The target was a nonstructural protein from an unclassified member of the Microviridae.

Target sequence: MMMQIFAVRDSAVEGFMQPFFSFSRAAAVRSLTEAVNDPKHEFFKHASYYALYHLGAFDDANGTIIPLQSGLPEPIISCSDLLNKA

Its site combined a helical face, including S31, L32, E34, A35 and F43, with strand residues such as V8, D10 and F20 to S22, bordered by loops. The binder was a nanobody, and both chains are numbered sequentially.

Starting design: QVQLQESGGGLVQAGGSLRLSCAASGRSVDNFNMGWFRQAPGKEREFVAAIMGGVGSTNYADSVKGRFTISRDNAKNTVYLQMNSLKPEDTAVYYCAAKDIFSRTSTYDYWGQGTQVTVSS

Backbone model:
Amino acid sequence: MMMQIFAVRDSAVEGFMQPFFSFSRAAAVRSLTEAVNDPKHEFFKHASYYALYHLGAFDDANGTIIPLQSGLPEPIISCSDLLNKA
Amino acid sequence: QVQLQESGGGLVQAGGSLRLSCAASGRSVDNFNMGWFRQAPGKEREFVAAIMGGVGSTNYADSVKGRFTISRDNAKNTVYLQMNSLKPEDTAVYYCAAKDIFSRTSTYDYWGQGTQVTVSS
Repeated sequence: MMMQIFAVRDSAVEGFMQPFFSFSRAAAVRSLTEAVNDPKHEFFKHASYYALYHLGAFDDANGTIIPLQSGLPEPIISCSDLLNKA
Repeated sequence: QVQLQESGGGLVQAGGSLRLSCAASGRSVDNFNMGWFRQAPGKEREFVAAIMGGVGSTNYADSVKGRFTISRDNAKNTVYLQMNSLKPEDTAVYYCAAKDIFSRTSTYDYWGQGTQVTVSS
């Protein structure tokens, strides 16, 4: 099964947070939107620092990590663009 | 705002079954790596089972594999632990725990208050 790999980048520290798996870009954005619109969450408080990236895929049939064609993380959306969508 | 409440514990005879529930509030359970832990008297808290945020991959302690099943119901925002073929050694307080998939830490951040499971011989 192909699982997609995502991570949030924190521009304040110029680094990526811990990656997570999701079935699709849409599912990852939905989960992120809930965090962004939680008033106690860091993503709500500092939304402009955080953006979601697609890193590649994992094939659990053979344990293979599949990088993106470019070899670089692909930006998907800034957390600031998700405010008030919950 | 994330809160966890366990239920379903009780007294059961060896070989019996119980289903524990962990109801979450504040955010969808699939935003968290959810886990069950247990602590018997005089022992350290130990891992039992986990269901990962997002795709929902599961993992179990060796001592419960084949007997316990963790599951998630997103519509009820609840995680379950189905415990079958219970043994006296399963007697413990069972805790639900959650780690935000967007957290910087490697540890579980939210914990319930626990529910007692007692398995009589």

Every structure and binding change described here was computed, not measured.

Trial 1 made G54L in CDR2, where the glycine only grazed the target's F21. The prediction was that binding stayed about the same. The leucine lay against the target's F20, S22 and S31, but these extra contacts brought no clear gain, and the starting design remained the baseline.

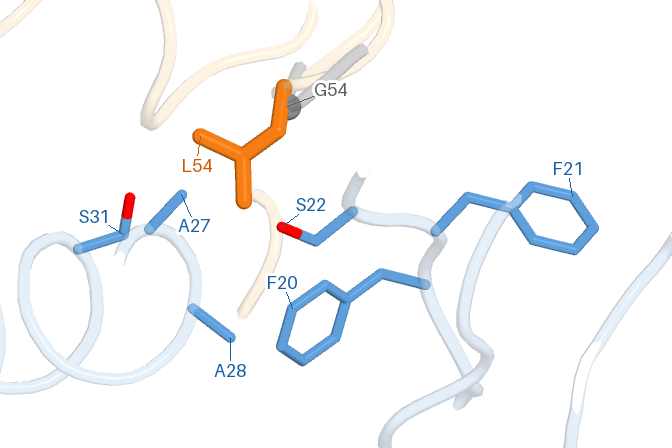
G54L beside the target's F20, S22 and S31, with the old side chain gray, the new one orange and target residues blue. Dashes in these pictures mark polar contacts in a single prediction; the text goes by what most predictions agree on, which may be fewer bonds.

Trial 2 made F102Y in CDR3. The phenylalanine sat in a largely hydrophobic pocket formed by the target's V8, F20, S31, L32, A35 and F43. Following this edit, the target was predicted to be bound less well. The tyrosine hydrogen-bonded to the target's S31 and L32 backbone, while the binder's N31 lost its bond to the target's E34. The new bonds probably did not repay the cost of burying a hydroxyl.

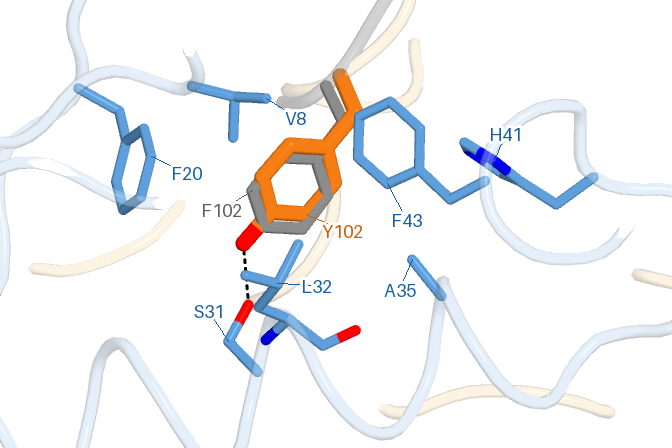
F102Y among the target's V8, F20, S31, L32, A35 and F43.

Trial 3 combined V55A/R104N. V55 rested on the target's M3, F21, S22 and F23; R104 formed salt bridges with its D10 and E42 and a hydrogen bond with Y50. What the pair produced was weaker predicted binding. Alanine no longer reached the target's S22, asparagine touched only its M17, and the bond from the binder's N31 to E34 went again. Lost charge pairing or reduced packing could each have been responsible.

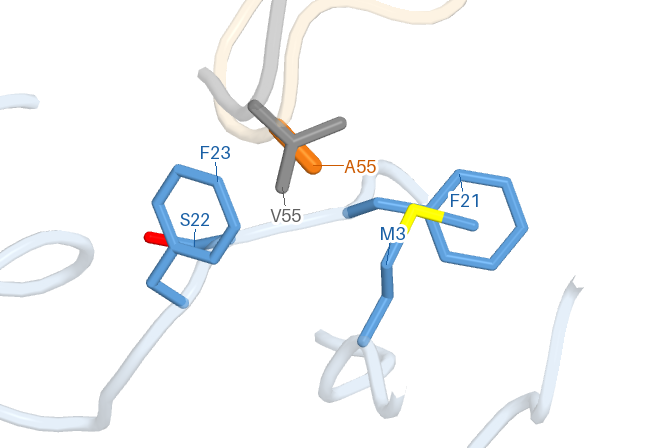
V55A beside the target's M3, F21, S22 and F23.

Trial 4 made S28G/G53R/R104D. S28 hydrogen-bonded to the target's E34 through both backbone and side chain, G53 brushed its F21, and R104 paired with its D10 and E42. In this variant, the modelled interaction was strongly disfavoured, and no reliable pose emerged. An aspartate facing two carboxylates would plausibly be repelled, though the other edits may have contributed.

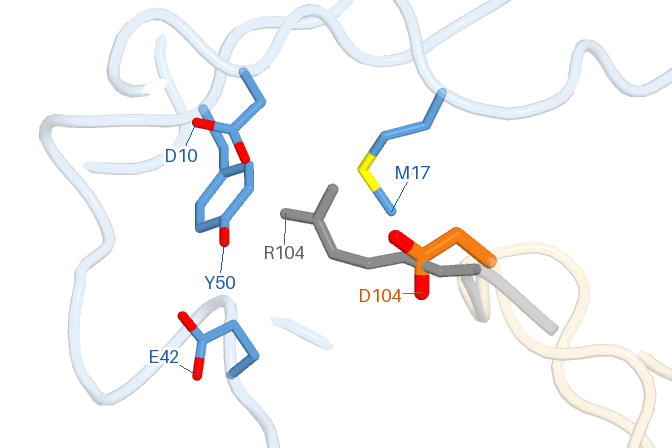
R104D with the target's D10, M17, E42 and Y50.

Trial 5 made V55Q/S57I/F102L. V55 covered the target's M3 and F21 to F23, S57 had no consistent contact, and F102 filled the pocket. The prediction: a much worse binder. The complex could not be placed with confidence, so I can only suspect that two hydrophobic contacts were weakened at once.

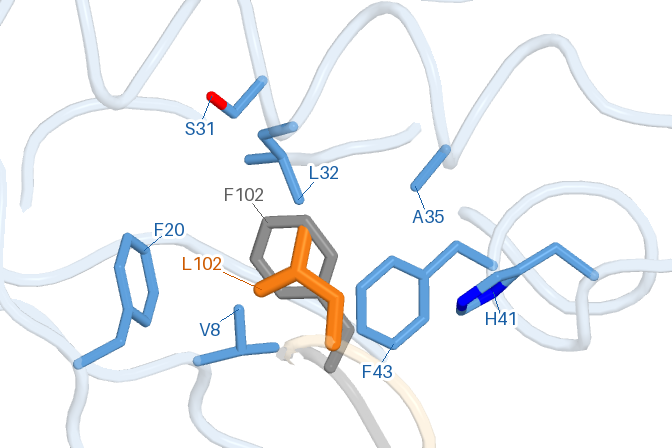
F102L with the target's V8, F20, L32 and F43.

Trial 6 made S28T/G54L/T105S. S28 held the target's E34, while G54 and T105 only skimmed its F21 and Q18, respectively. The predicted interaction benefited, and this variant became the baseline. T28 kept both bonds to E34, L54 met the target's F20, S22 and S31, and S105 made no lasting contact. The binder's D30 gained a salt bridge with the target's R30, although K99 and R104 lost their hydrogen bonds to the target's Q18 and Y50. Since G54L alone had been neutral, the gain apparently needed one or both of its companions.

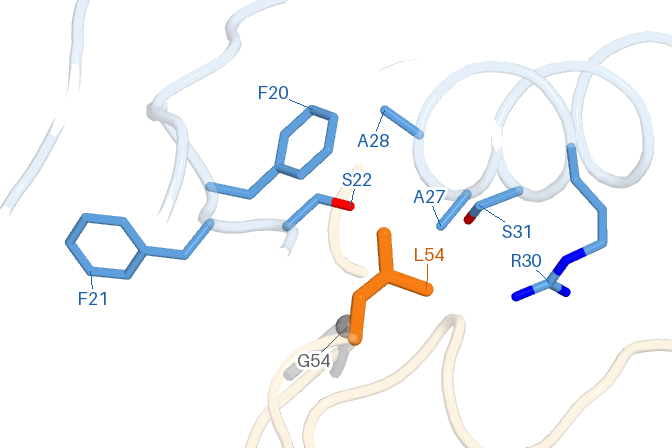
G54L near the target's F20, S22, R30 and S31.

Trial 7 made N31S/V55K. The binder's N31 hydrogen-bonded to the target's S31 and E34, and V55 lay on the patch around its F21. The expectation was that binding weakened. The new serine kept only the bond to the target's S31, while the lysine reached its M1 and formed a salt bridge with D60. The binder's L54 left the target's F20 and S31 for M3, F21 and F23, suggesting that CDR2 had slid to a less favourable position.

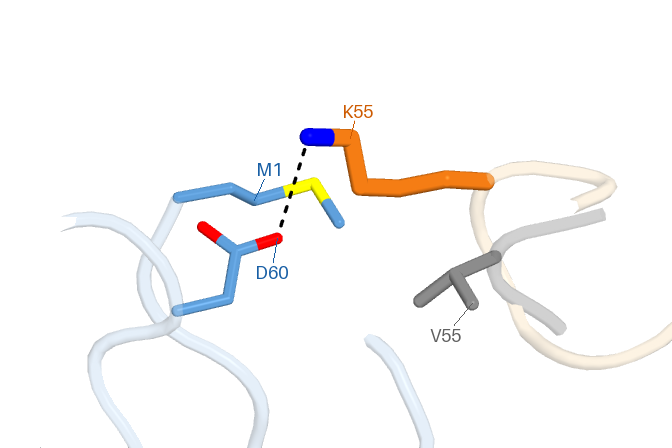
V55K with the target's M1 and D60, the old binder laid onto the new pose.

Trial 8 made R27K/D30Q/F102H. R27 leaned on the target's E34 and A35, D30 paired with its R30, and F102 occupied the pocket. Afterwards, the target was predicted to be bound far more poorly, with no dependable pose. Removing a charge pair while putting a polar ring in a greasy pocket offered two plausible causes.

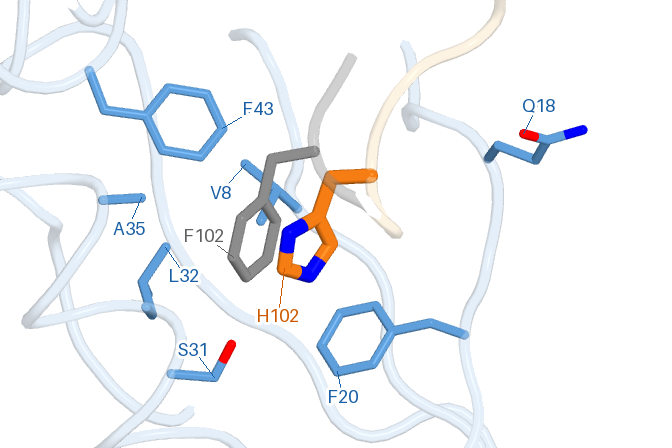
F102H with the target's V8, F20, L32 and F43, the variant laid onto the earlier design's pose.

Trial 9 made R27Y/V55Y/K99Q. R27 touched the target's E34 and A35, V55 its M3 and F21 to F23, and K99 only just reached its Q18. These edits produced much weaker predicted binding and left the pose unresolved. The tyrosines may have been too bulky, but there were no trustworthy contacts to check.

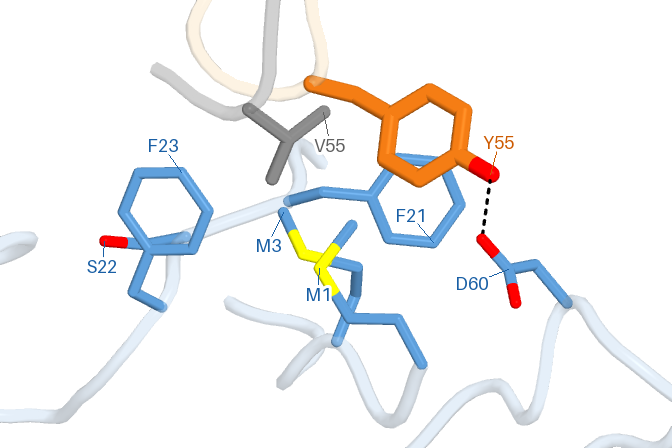
V55Y with the target's M3, F21, F23 and D60.

Trial 10 made N31G alone, removing the CDR1 side chain that bonded to the target's S31 and E34. With this edit, the modelled interaction was favoured, and the variant became the baseline. The glycine hardly touched the target's S31, so the contacts did not explain the gain. Perhaps it let the loop sit more comfortably against the helix.

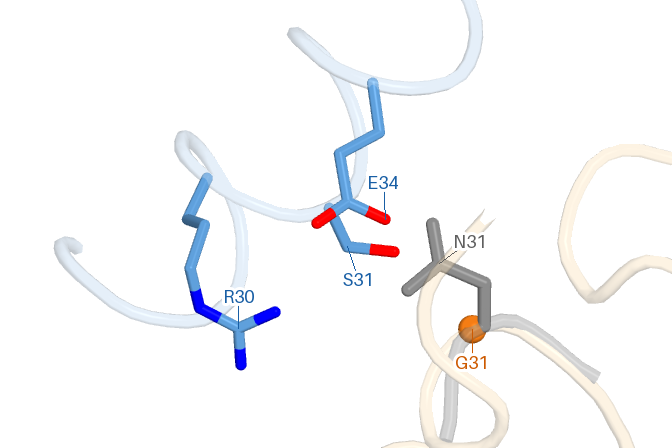
N31G beside the target's R30, S31 and E34.

Trial 11 made L54Y/D100S/F102V. L54 contacted the target's F20, S22, A28 and S31, D100 hydrogen-bonded to its H41, and F102 sat in the pocket. The computed outcome: a far worse binder, with no settled pose. Valine probably left much of the pocket empty, though its effect could not be separated from the others.

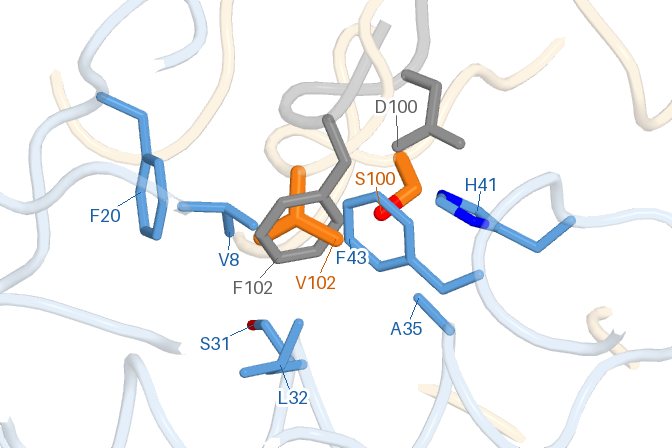
F102V/D100S with the target's F20, L32, H41 and F43.

Trial 12 made D100E/F102Y, again changing the partner of the target's H41 and the ring in the pocket. The predicted interaction suffered badly. Yet E100 still bonded to H41, and Y102 kept the pocket contacts and bonded to the target's S31 and L32 backbone. The binder's Q1 even gained a backbone hydrogen bond to the target's D38, and R27 a salt bridge with its E34. A buried hydroxyl was again a likely cost, but the contacts did not account for so large a drop.

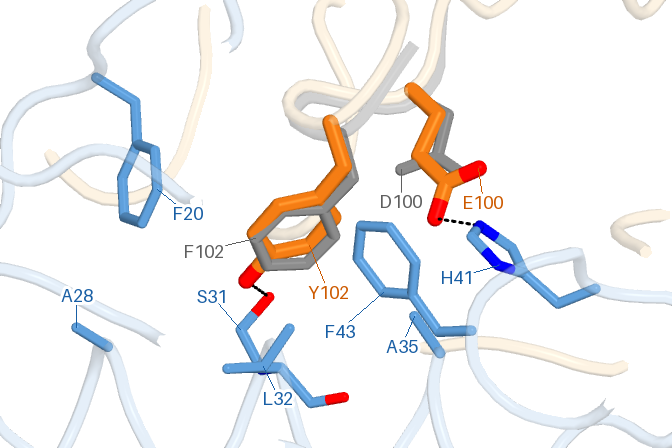
F102Y/D100E among the target's F20, S31, L32, H41 and F43.

Trial 13 made F32Y/M52I, in CDR1 and CDR2, where neither residue consistently touched the target. The prediction was that binding strengthened, and this variant became the baseline. Neither new side chain made regular contact either, although the binder's Q1 gained a backbone hydrogen bond to the target's D38. I suspect an indirect effect on loop shape, from either edit or both.

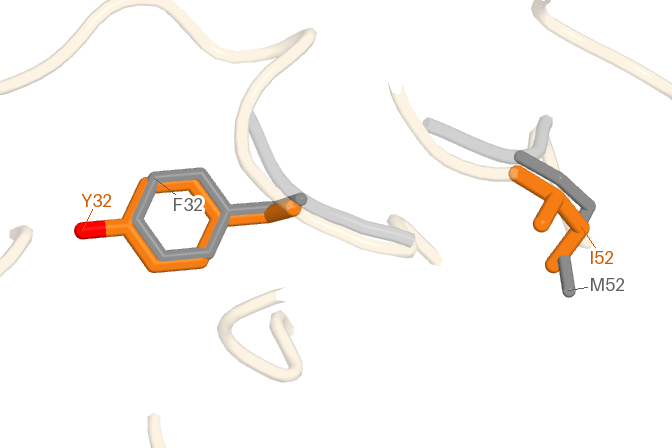
F32Y/M52I, with no target residue close enough to be drawn.

Trial 14 made L54G/S57I. L54 rested on the target's F20, S22 and S31, while S57 had no stable partner. Following these edits, the target was expected to be bound much less well. Glycine merely brushed the target's F21 and F23, and isoleucine settled against F21. The leucine may have come to matter more than it did in trial 1, or the isoleucine may itself have been harmful.

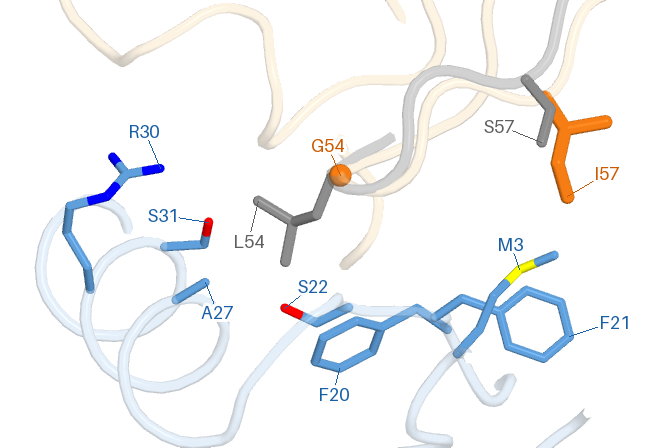
L54G/S57I near the target's F20, F21, S22 and S31.

Trial 15 made D30L, replacing the aspartate paired with the target's R30. This single edit produced far weaker predicted binding. The leucine found no steady partner, and the binder's T28 added only some packing on the target's E34. Loss of the salt bridge was the likeliest cause.

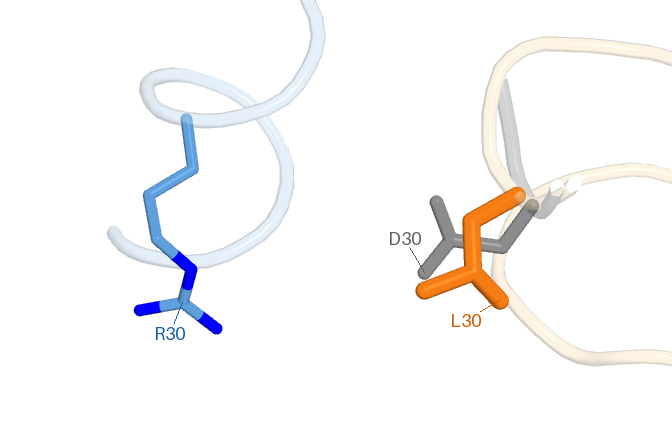
D30L with the target's R30.

Trial 16 made R27D/F102M. R27 lay against the target's E34 and A35, and F102 was in the pocket. In this variant, the modelled interaction was heavily disfavoured, and no credible pose was found. Aspartate may have been repelled by the target's E34, and flexible methionine may have replaced the rigid ring poorly.

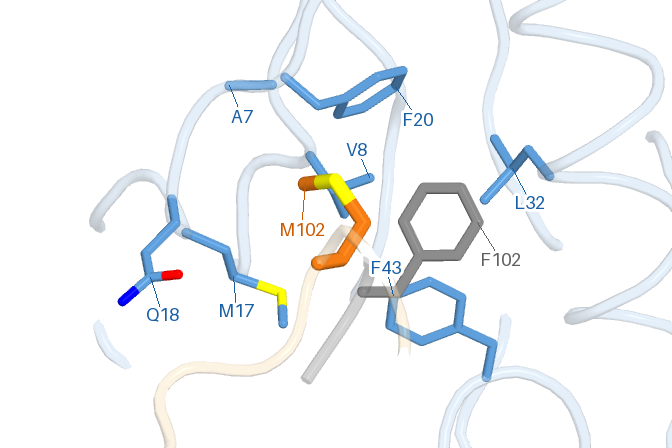
F102M with the target's V8, F20, L32 and F43, the variant laid onto the earlier design's pose.

Trial 17 made R27K/T28S/F102Y. R27 and T28 both engaged the target's E34, and F102 filled the pocket. The prediction: a much worse binder, whose placement was uncertain. All three edits were conservative, but F102Y had already been unfavourable alone, and the CDR1 changes may have compounded that.

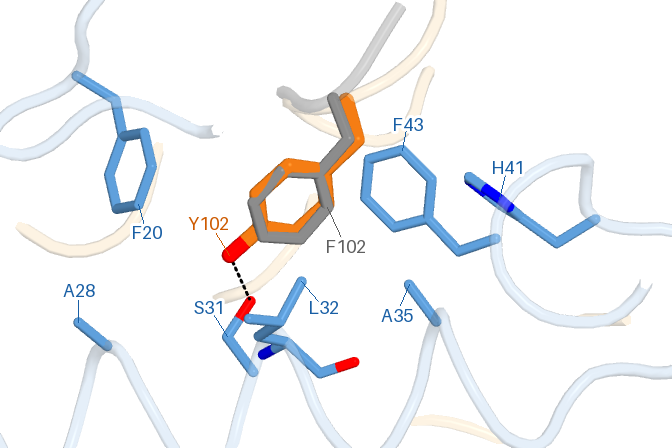
F102Y with the target's F20, S31, L32, A35 and F43.

The best design was the trial 13 variant, carrying S28T/N31G/F32Y/M52I/G54L/T105S. It was predicted to bind far better than the starting design, with a confidently modelled interface.

Final design: QVQLQESGGGLVQAGGSLRLSCAASGRTVDGYNMGWFRQAPGKEREFVAAIIGLVGSTNYADSVKGRFTISRDNAKNTVYLQMNSLKPEDTAVYYCAAKDIFSRSSTYDYWGQGTQVTVSS

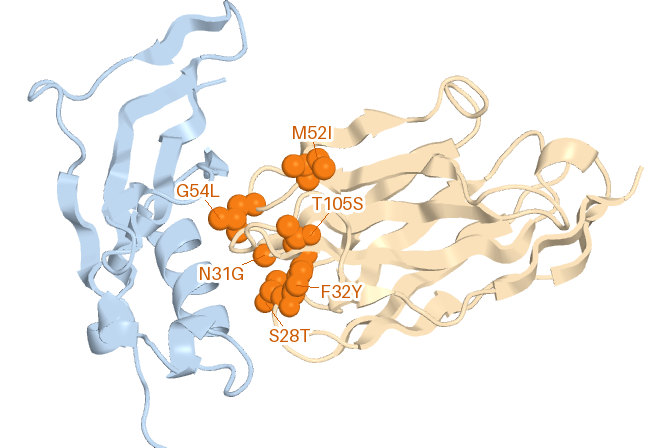
The final complex, with the target pale blue, the binder pale orange and side chains that differ from the start shown as orange spheres.

For this target, the predictions favoured phenylalanine at binder position 102, in the pocket around the target's V8, F20, L32 and F43, with I101 also covering F20. They favoured aliphatic side chains at 54 and 55, leucine and valine, across the target's F20 to F23. Around that core they favoured matched polar groups: the binder's D30 against the target's R30, R104 against D10 and E42, T28 bonded to E34, and D100 bonded to H41. Glycine suited binder position 31, and the Y32/I52 pair helped without steady contact.

The clearest things to avoid were a hydroxyl on the ring at 102 and a hydrophobic replacement for D30. Every variant that replaced R27, V55, D100 or R104 also fared worse, though always alongside other edits. Added hydrogen bonds and salt bridges did not by themselves mean better predicted binding.